Reshaping an antibody interface with a HicA toxin

The starting design is an antibody Fv that sits across a helix and the neighbouring strands of its target, a bacterial addiction module toxin of the HicA family. All structures and effects described here come from a structure prediction model, and real binding may differ.

Target sequence: MGDRIRRMNARQVEAILARYGFDLISQKGSHRKWRNSQQNLQVIVPYHKGRDLPIGTLRNIFVSADIPESEWKG

Starting design: VH: EVQLVQSGAEVKKPGSSVKVSCKASGYDITGSYNHWVRQAPGQGLEWIGEIRPRFNQINYNQKFKDRATLTVDKSTSTAYMELSSLRSEDTAVYYCARINIEGYGFPALDIWGQGTLVTVSS VL: DIQMTQSPSSVSASVGDRVTITCKASQGFSAFIAWYQQKPGKSPKLLIYADDNLESGVPSRFSDSGSGTDFTLTISSLQPEDFATYFCQQRLDGTLTFGGGTKVEIK

Backbone model:
């Protein structure tokens, strides 16, 4: 149970990013750029209201953003 | 219970400074982003800035960047906002508020202090 | 910088009326819109955040909607305790911006 990636839409991903010091800084089409300037990290969140992100995309975002696995697995 | 309790009202002269305190109780202050917002009489809400103790990060509204200083004393669970070079237009109620960053809730200003009236007059 | 244009600035309404308040952001997305209620002499209170998430204890007559830069708070049937000032708020690039407020008054 604890090692499975949770299904999330873009809003849920973005809420986690915001709680970890990331700020939304721009949007180009459906792609929203998030930056943690202190850690010098940037990630792109594809925003499609009401749709869950593909698991591989979700994993790549959270790994690139250095988000603890407890936030997105389990 | 989770609350923010602010220091009492202040009357200041133009050109002086004020430092408002905001004590957090019922939660770990490092589990939040601490915001300061002011409201002049009969006016709307104006964001001053935030301090993020867990990340050692401070963001200021550019209007206040040269006059406002935000700090947190983790040992007393107290946030502070200091505003220097006071003018009459700085007369307002100053609120502290938090964004909770523990748990999985959406980051919004869910708890507000009671407000501190700062009056600037000669 | 981000601007939030809130309208109307005031509305006179009767108990039972539907009240609609709008906010328009100067930038074209709605990542973190929140709505606050403020009664005279009191601190603001969070009502709604992040696409229809009502804060605990907030009545279901409050709802929001939004698309692009346009956001709406609706009170479906105004109650006596709803006479207050309402503010929208957006967060972008580490900056919070409030709308100018809408005062809902009894007719």
């Amino acid at each position: 149970m604890g090692d499975r990636i949770r299904r999330m839409n873009a809003r849920q991903v973005e809420a986690i990013l915001a709680r970890y010091g990331f700020d939304l800084i721009s949007q180009k089409g459906s792609h929203r750029k998030w930056r943690n300037s202190q850690q010098n990290l940037q990630v792109i969140v594809p925003y499609h209201k009401g749709r869950d992100l593909p698991i591989g995309t979700l994993r790549n975002i959270f790994v690139s953003a250095d988000i603890p696995e407890s936030e997105w697995k389990g | 219970e989770v609350q923010l309790v602010q220091s009492g009202a202040e009357v200041k002269k133009p050109g002086s400074s004020v430092k408002v305190s905001c004590k957090a109780s019922g939660y770990d202050i490092t589990g939040s982003y601490n915001h300061w917002v002011r409201q002049a009489p009969g006016q709307g809400l104006e964001w001053i800035g935030e301090i993020r103790p867990r990340f050692n990060q401070i963001n200021y509204n550019q209007k206040f960047k040269d006059r406002a200083t935000l700090t947190v004393d983790k040992s007393t669970s107290t946030a502070y906002m200091e505003l220097s070079s006071l003018r009459s237009e700085d007369t307002a109620v100053y609120y502290c508020a938090r964004i909770n960053i523990e748990g999985y809730g959406f980051p919004a200003l869910d708890i507000w202090g009671q407000g501190t009236l700062v009056t600037v007059s000669s | 910088d981000i601007q939030m244009t809130q309208s109307p600035s005031s509305v006179s309404a009767s108990v039972g009326d539907r009240v609609t308040i709008t906010c328009k952001a100067s930038q074209g997305f709605s990542a973190f819109i929140a709505w606050y209620q403020q009664k005279p002499g009191k601190s603001p209170k969070l009502l709604i955040y992040a696409d229809d998430n009502l804060e605990s204890g907030v009545p279901s007559r409050f709802s929001d909607s939004g698309s692009g830069t346009d956001f709406t708070l609706t009170i479906s049937s105004l109650q006596p305790e709803d006479f207050a000032t309402y503010f929208c708020q957006q967060r972008l690039d580490g900056t919070l911006t409030f709308g100018g407020g809408t005062k809902v008054e009894i007719k």

Antibody residues are marked HC (heavy chain) or LC (light chain) and numbered sequentially along each chain; unmarked residues belong to the target. On the helix, HC Tyr33 hydrogen-bonds to the backbone around Ala18, and LC Phe32 rests against Glu14 and Ala15. On the adjacent strand, HC Arg52 and LC Arg91 form salt bridges with Asp23, while LC Asp93 pairs backbone to backbone with Leu24. Each step modifies the parent, the best design so far.

Step 1 changes HC tyrosine 33 to alanine, HC arginine 52 to glycine and LC glycine 28 to lysine. The tyrosine bonds to the backbone of Ala18, Arg19 and Gly21, the arginine pairs with Asp23, and the glycine has no stable partner. The modelled interaction gets much weaker, with no reliable placement on the target. Losing both polar anchors is a likely cause, though their effects cannot be separated.

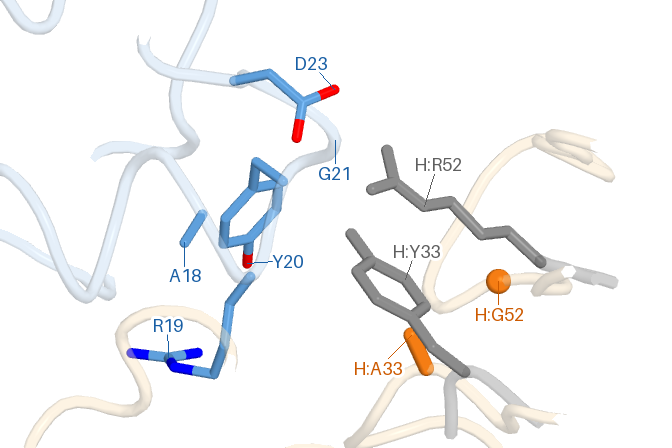
HC tyrosine 33 to alanine and HC arginine 52 to glycine, with old side chains gray, new ones orange, and target residues including Ala18, Arg19 and Asp23 blue. Each close-up shows one of several predicted models, with close polar atoms joined by dashes; the discussion ignores those that don't recur across predictions.

Step 2 takes HC asparagine 56 to aspartate, HC tyrosine 104 to leucine and HC glycine 105 to proline. The asparagine's backbone bonds to Gln38, while the other two graze Arg6 and Arg19, respectively. Predicted affinity is essentially unchanged, and the parent stays. Only a faint contact with Gln38 survives at these positions, suggesting that they contribute little in this arrangement.

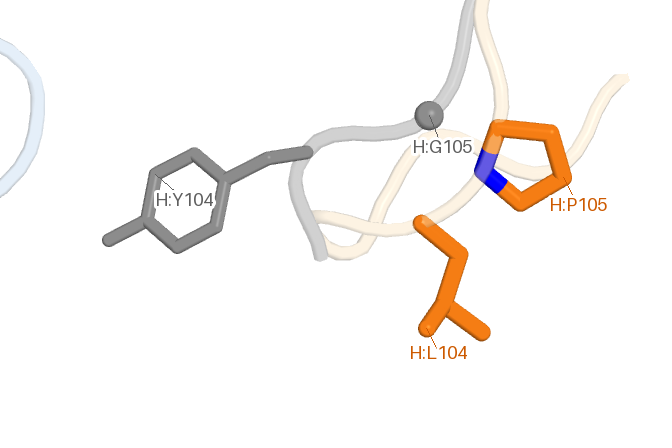
HC tyrosine 104 to leucine and HC glycine 105 to proline.

In step 3, the sole substitution is LC phenylalanine 32 to arginine, replacing a ring that lies against Glu14, Ala15, Ala18 and Trp34. This is expected to reduce affinity. The binding position becomes uncertain; a flexible, charged side chain probably suits this largely nonpolar patch poorly.

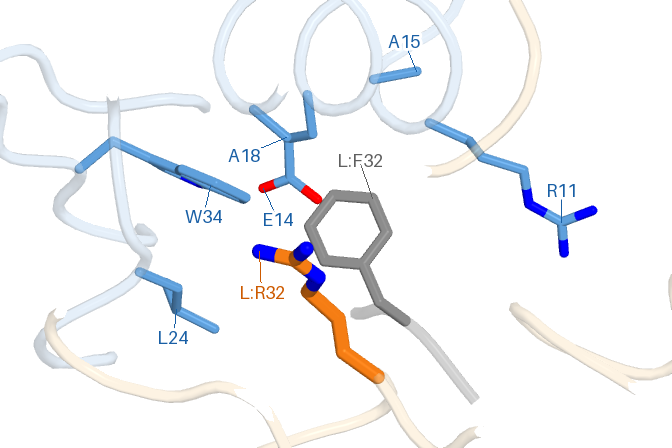
LC phenylalanine 32 to arginine, near Glu14, Ala15, Ala18 and Trp34.

Step 4 combines HC tyrosine 33 to leucine, HC tyrosine 104 to aspartate and LC aspartate 51 to tyrosine. The originals supply, in order, hydrogen bonds at the helix end, a light touch on Arg6 and a salt bridge to Arg11. The modelled interaction weakens. No dependable complex emerges, perhaps because leucine lacks the hydroxyl and tyrosine lacks the charge that those bonds require.

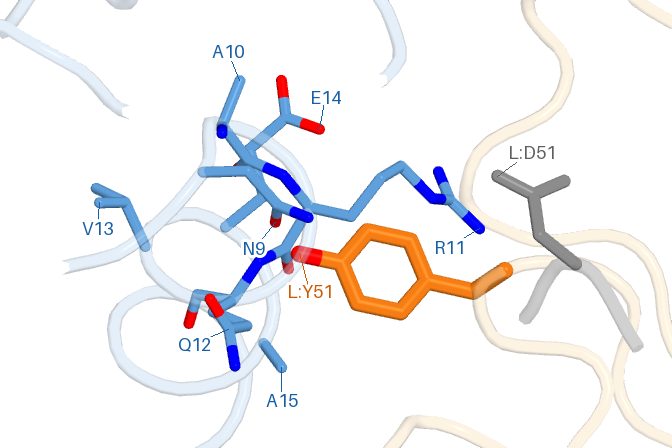
LC aspartate 51 to tyrosine, beside Arg11 and its neighbours.

Step 5 changes HC arginine 52 to tyrosine, HC isoleucine 101 to aspartate and HC tyrosine 104 to lysine. In the parent these pair with Asp23, lean on Arg19 and brush Arg6, respectively. A large reduction in affinity is expected, and the new contacts are unclear. Giving up both a salt bridge and nonpolar packing could account for it.

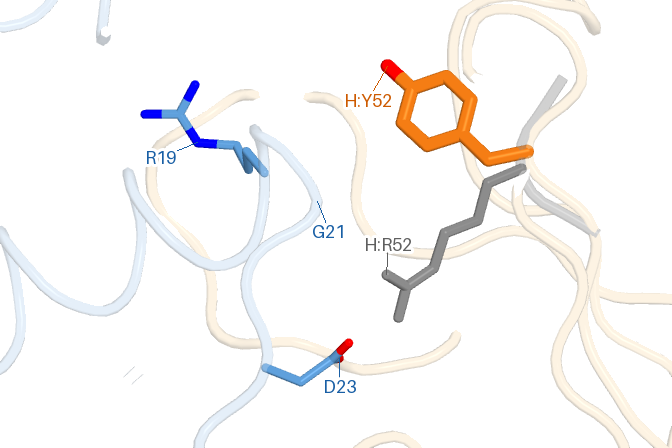
HC arginine 52 to tyrosine, with Arg19, Gly21 and Asp23.

Step 6 tests HC tyrosine 33 to proline alone, at the residue bonding to Ala18, Arg19 and Gly21. The modelled interaction becomes far weaker, without a settled geometry. This position evidently matters, although proline may distort the antibody backbone as well as remove the hydroxyl.

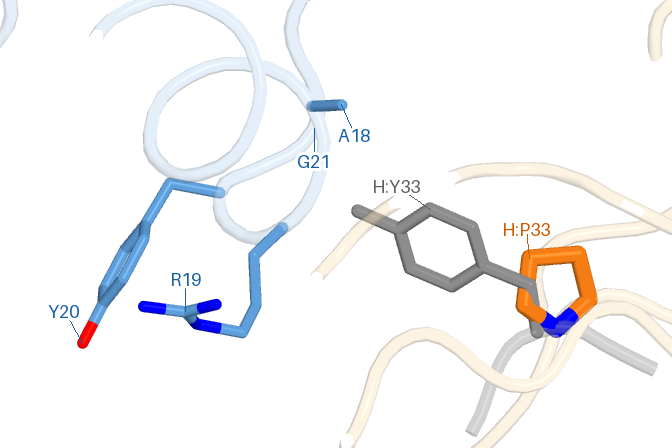
HC tyrosine 33 to proline, facing Ala18 through Gly21.

Step 7 brings HC glutamine 57 to phenylalanine, LC phenylalanine 29 to isoleucine and LC glycine 94 to lysine. LC Phe29 rests on Leu24 and Gln27; the glutamine skims Gly21, Ser37 and Gln38, and the glycine skims Asp23. Together they are expected to reduce affinity sharply. With no trustworthy placement, the cause is unclear, though larger residues might crowd the region around Asp23.

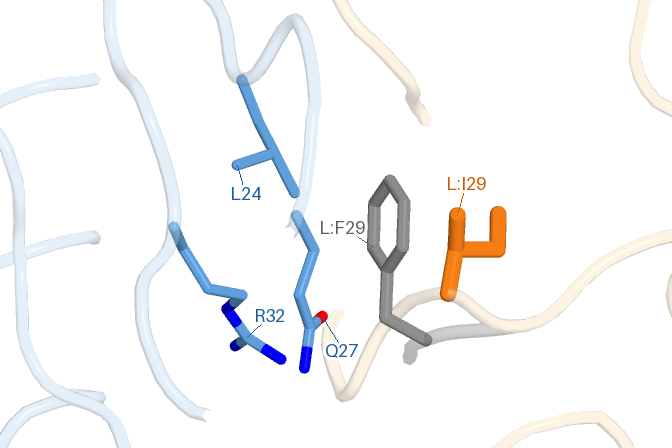
LC phenylalanine 29 to isoleucine, near Leu24, Gln27 and Arg32.

Step 8 changes LC asparagine 53 to threonine, at a position without lasting target contact. The modelled interaction gets stronger, and this variant becomes the parent. Threonine also has no steady partner, but HC Phe106 now meets Arg11 and HC Pro107 meets Ala18. The benefit is presumably indirect.

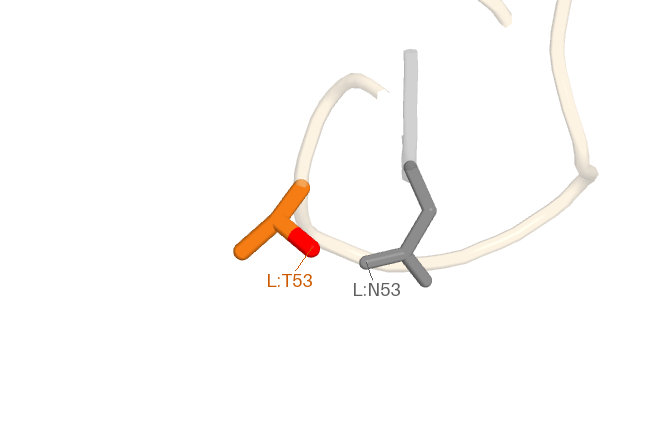
LC asparagine 53 to threonine.

Step 9 joins HC isoleucine 101 to leucine, HC phenylalanine 106 to tyrosine and LC alanine 31 to aspartate. The old residues lie against Arg19, Arg11 and Leu24, respectively. The combination is expected to enhance affinity and is carried forward. Leucine keeps the Arg19 contact, tyrosine has no stable partner, and aspartate hydrogen-bonds to Tyr47. HC Tyr33 and HC Phe55 also close against Arg19, and HC Gln57 bonds to the Gly21 backbone. These additions may explain the gain, which cannot be assigned to one substitution.

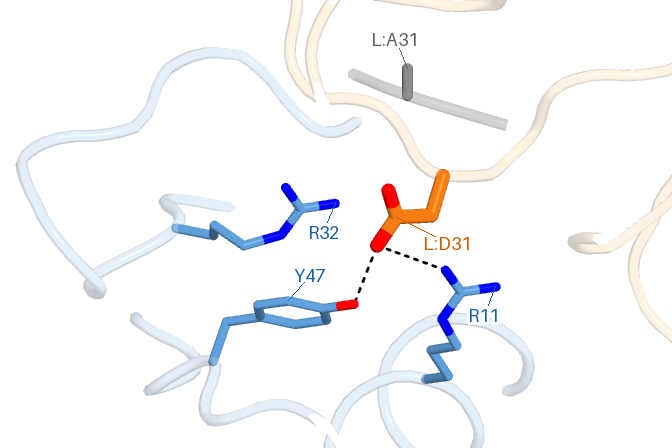
LC alanine 31 to aspartate, with Arg11, Arg32 and Tyr47.

Step 10 changes HC leucine 101 to histidine, HC tyrosine 104 to tryptophan and HC glycine 105 to asparagine. All three originals meet Arg19, through packing, a glancing touch and a backbone hydrogen bond, respectively. The modelled interaction gets much weaker. Histidine contacts Ala18 and Arg19, and tryptophan reaches Gln12 and Ile16, but asparagine disengages. HC Tyr33 also loses Arg19 and HC Gln57 its bond to Gly21, losses that may outweigh the new packing.

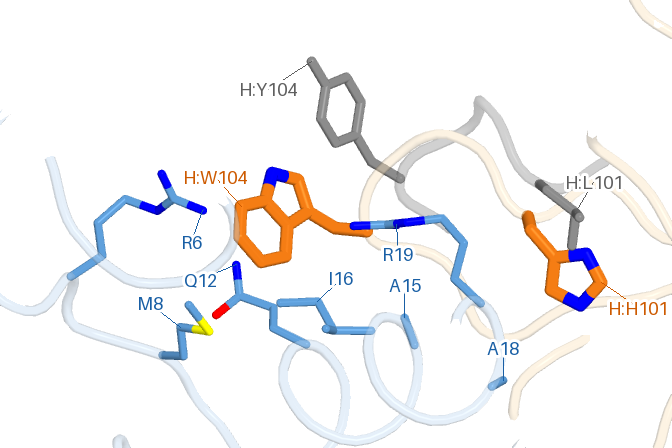
HC tyrosine 104 to tryptophan and HC leucine 101 to histidine, along Gln12, Ile16, Ala18 and Arg19.

Step 11 takes HC tyrosine 106 to aspartate, LC phenylalanine 32 to leucine and LC aspartate 93 to methionine. The tyrosine has no regular contact, the phenylalanine covers Glu14, Ala15 and Trp34, and the aspartate lies along Leu24 and Ile25. Expected affinity falls steeply. No reliable complex forms in the model, possibly reflecting the missing ring or disturbed backbone pairing.

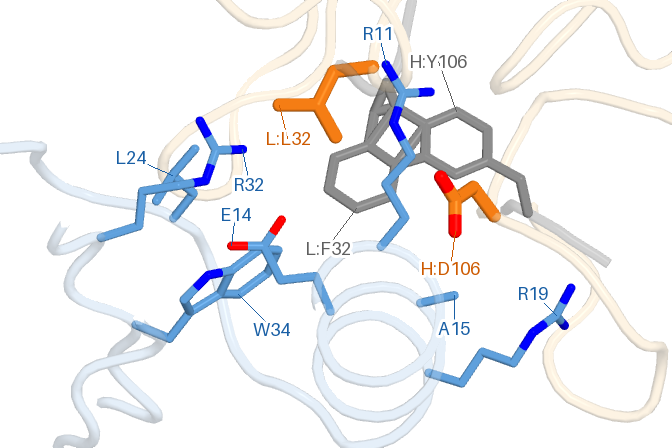
LC phenylalanine 32 to leucine and HC tyrosine 106 to aspartate, near Glu14, Ala15 and Trp34.

Step 12 replaces that same ring alone, changing LC phenylalanine 32 to threonine. The modelled interaction is weaker. Threonine only grazes Leu24, and the antibody shifts, bringing HC Tyr106 onto Leu24 and Trp34. Taken with the arginine result, this suggests a preference for a large aromatic side chain.

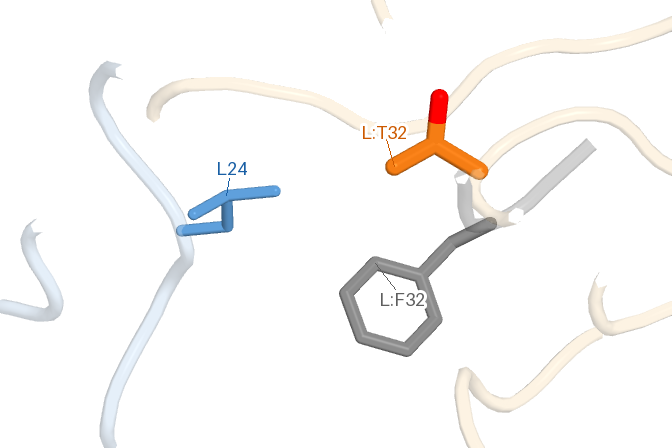
LC phenylalanine 32 to threonine, beside Leu24.

Step 13 combines HC proline 107 to tryptophan, LC phenylalanine 29 to methionine and LC aspartate 51 to glutamate. The proline touches Ala15 and Ala18, the phenylalanine contacts Leu24, Ser26, Gln27 and Arg32, and the aspartate pairs with Arg11. The set is expected to reduce affinity. Tryptophan lies on Arg11, glutamate pairs with Lys49, and methionine keeps the packing but lacks the backbone bond to Arg32. Accompanying losses at Arg19 and Gly21 may contribute.

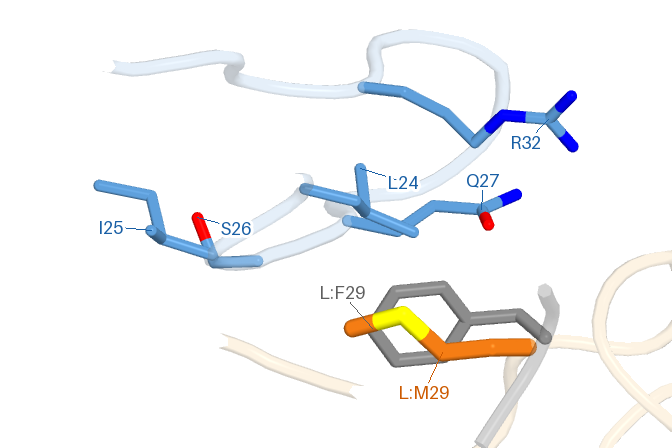
LC phenylalanine 29 to methionine, with Leu24, Ser26, Gln27 and Arg32.

Step 14 changes HC asparagine 59 to isoleucine, HC asparagine 100 to aspartate and HC glycine 103 to alanine. The first lightly touches Asp23, the others Arg19. The modelled interaction weakens greatly. Alanine gains a backbone bond to Arg19, while HC Gln57 loses contacts with Gly21 and Asn36. These modest differences do not explain so large a drop.

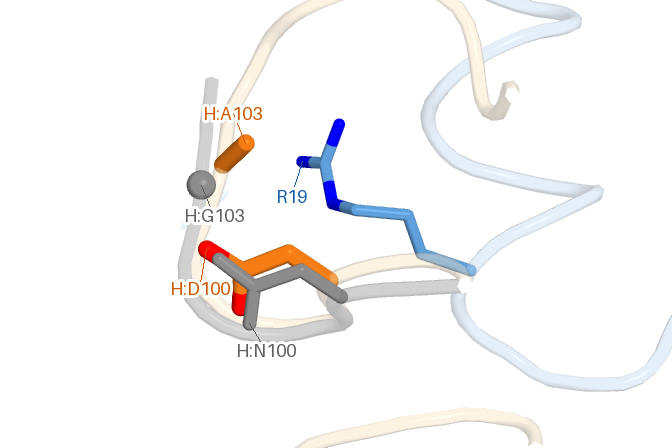
HC glycine 103 to alanine and HC asparagine 100 to aspartate, near Arg19.

Step 15 brings HC glycine 31 to aspartate, HC proline 107 to glutamine and LC phenylalanine 29 to isoleucine. The glycine has no stable partner, the proline sits on Ala15 and Ala18, and the phenylalanine contacts Leu24, Ser26, Gln27 and Arg32. This is expected to enhance affinity, and the substitutions are kept. None of the new residues holds a steady contact. Instead the antibody shifts: HC Arg54 bonds to the Arg19 backbone, HC Phe55 bonds to Gln38, and HC Tyr104 settles on Arg11, while HC Tyr33 releases Arg19 and Gly21. The gain probably comes from this repositioning, which appears to compensate for the lost contacts.

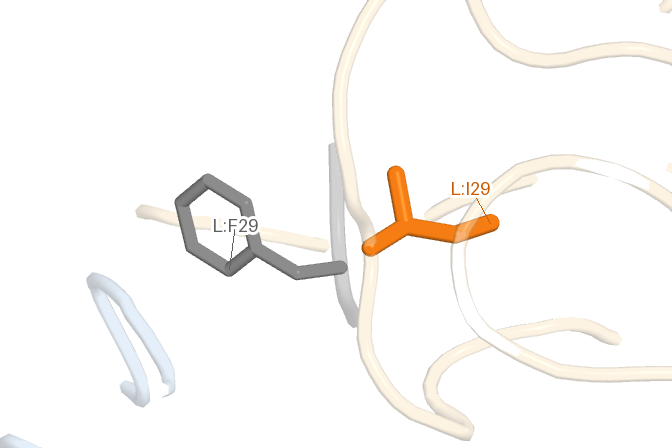
LC phenylalanine 29 to isoleucine.

This variant is the best overall, with a modelled interaction far stronger than at the start. It carries HC Asp31, HC Leu101, HC Tyr106, HC Gln107, LC Ile29, LC Asp31 and LC Thr53.

Final design: VH: EVQLVQSGAEVKKPGSSVKVSCKASGYDITDSYNHWVRQAPGQGLEWIGEIRPRFNQINYNQKFKDRATLTVDKSTSTAYMELSSLRSEDTAVYYCARINLEGYGYQALDIWGQGTLVTVSS VL: DIQMTQSPSSVSASVGDRVTITCKASQGISDFIAWYQQKPGKSPKLLIYADDTLESGVPSRFSDSGSGTDFTLTISSLQPEDFATYFCQQRLDGTLTFGGGTKVEIK

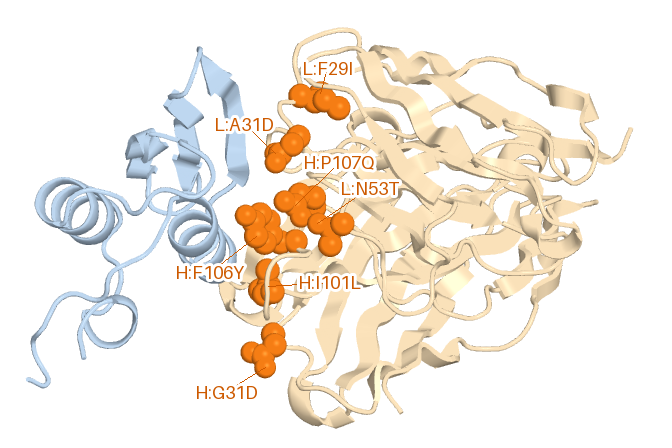
The final complex, with the target pale blue, the antibody pale orange and the substituted side chains as orange spheres.

The predictions favor aromatic side chains over the target's helix and nearby nonpolar surface: HC Tyr104 on Arg11, Gln12 and Ala15, HC Tyr106 on Ala15, Ala18 and Trp34, HC Phe55 on Tyr20 and Gly21, and LC Phe32 on Leu24 and Trp34. They also favor complementary charges, with HC Arg52 and LC Arg91 at Asp23, LC Asp31 at Arg32, and LC Asp51 at Lys49. HC Tyr33 and HC Arg54 hydrogen-bond to the helix backbone, LC Ser30 bonds to Gln27 and Arg32, and LC Leu92 and LC Asp93 line Leu24 and Ile25.

Single substitutions argue most directly for keeping HC Tyr33 and LC Phe32. Combined ones caution, less certainly, against removing HC Arg52 or putting a polar residue at HC position 101. Positions without steady target contact still deserve attention, since changing them can improve how the rest of the antibody is predicted to sit.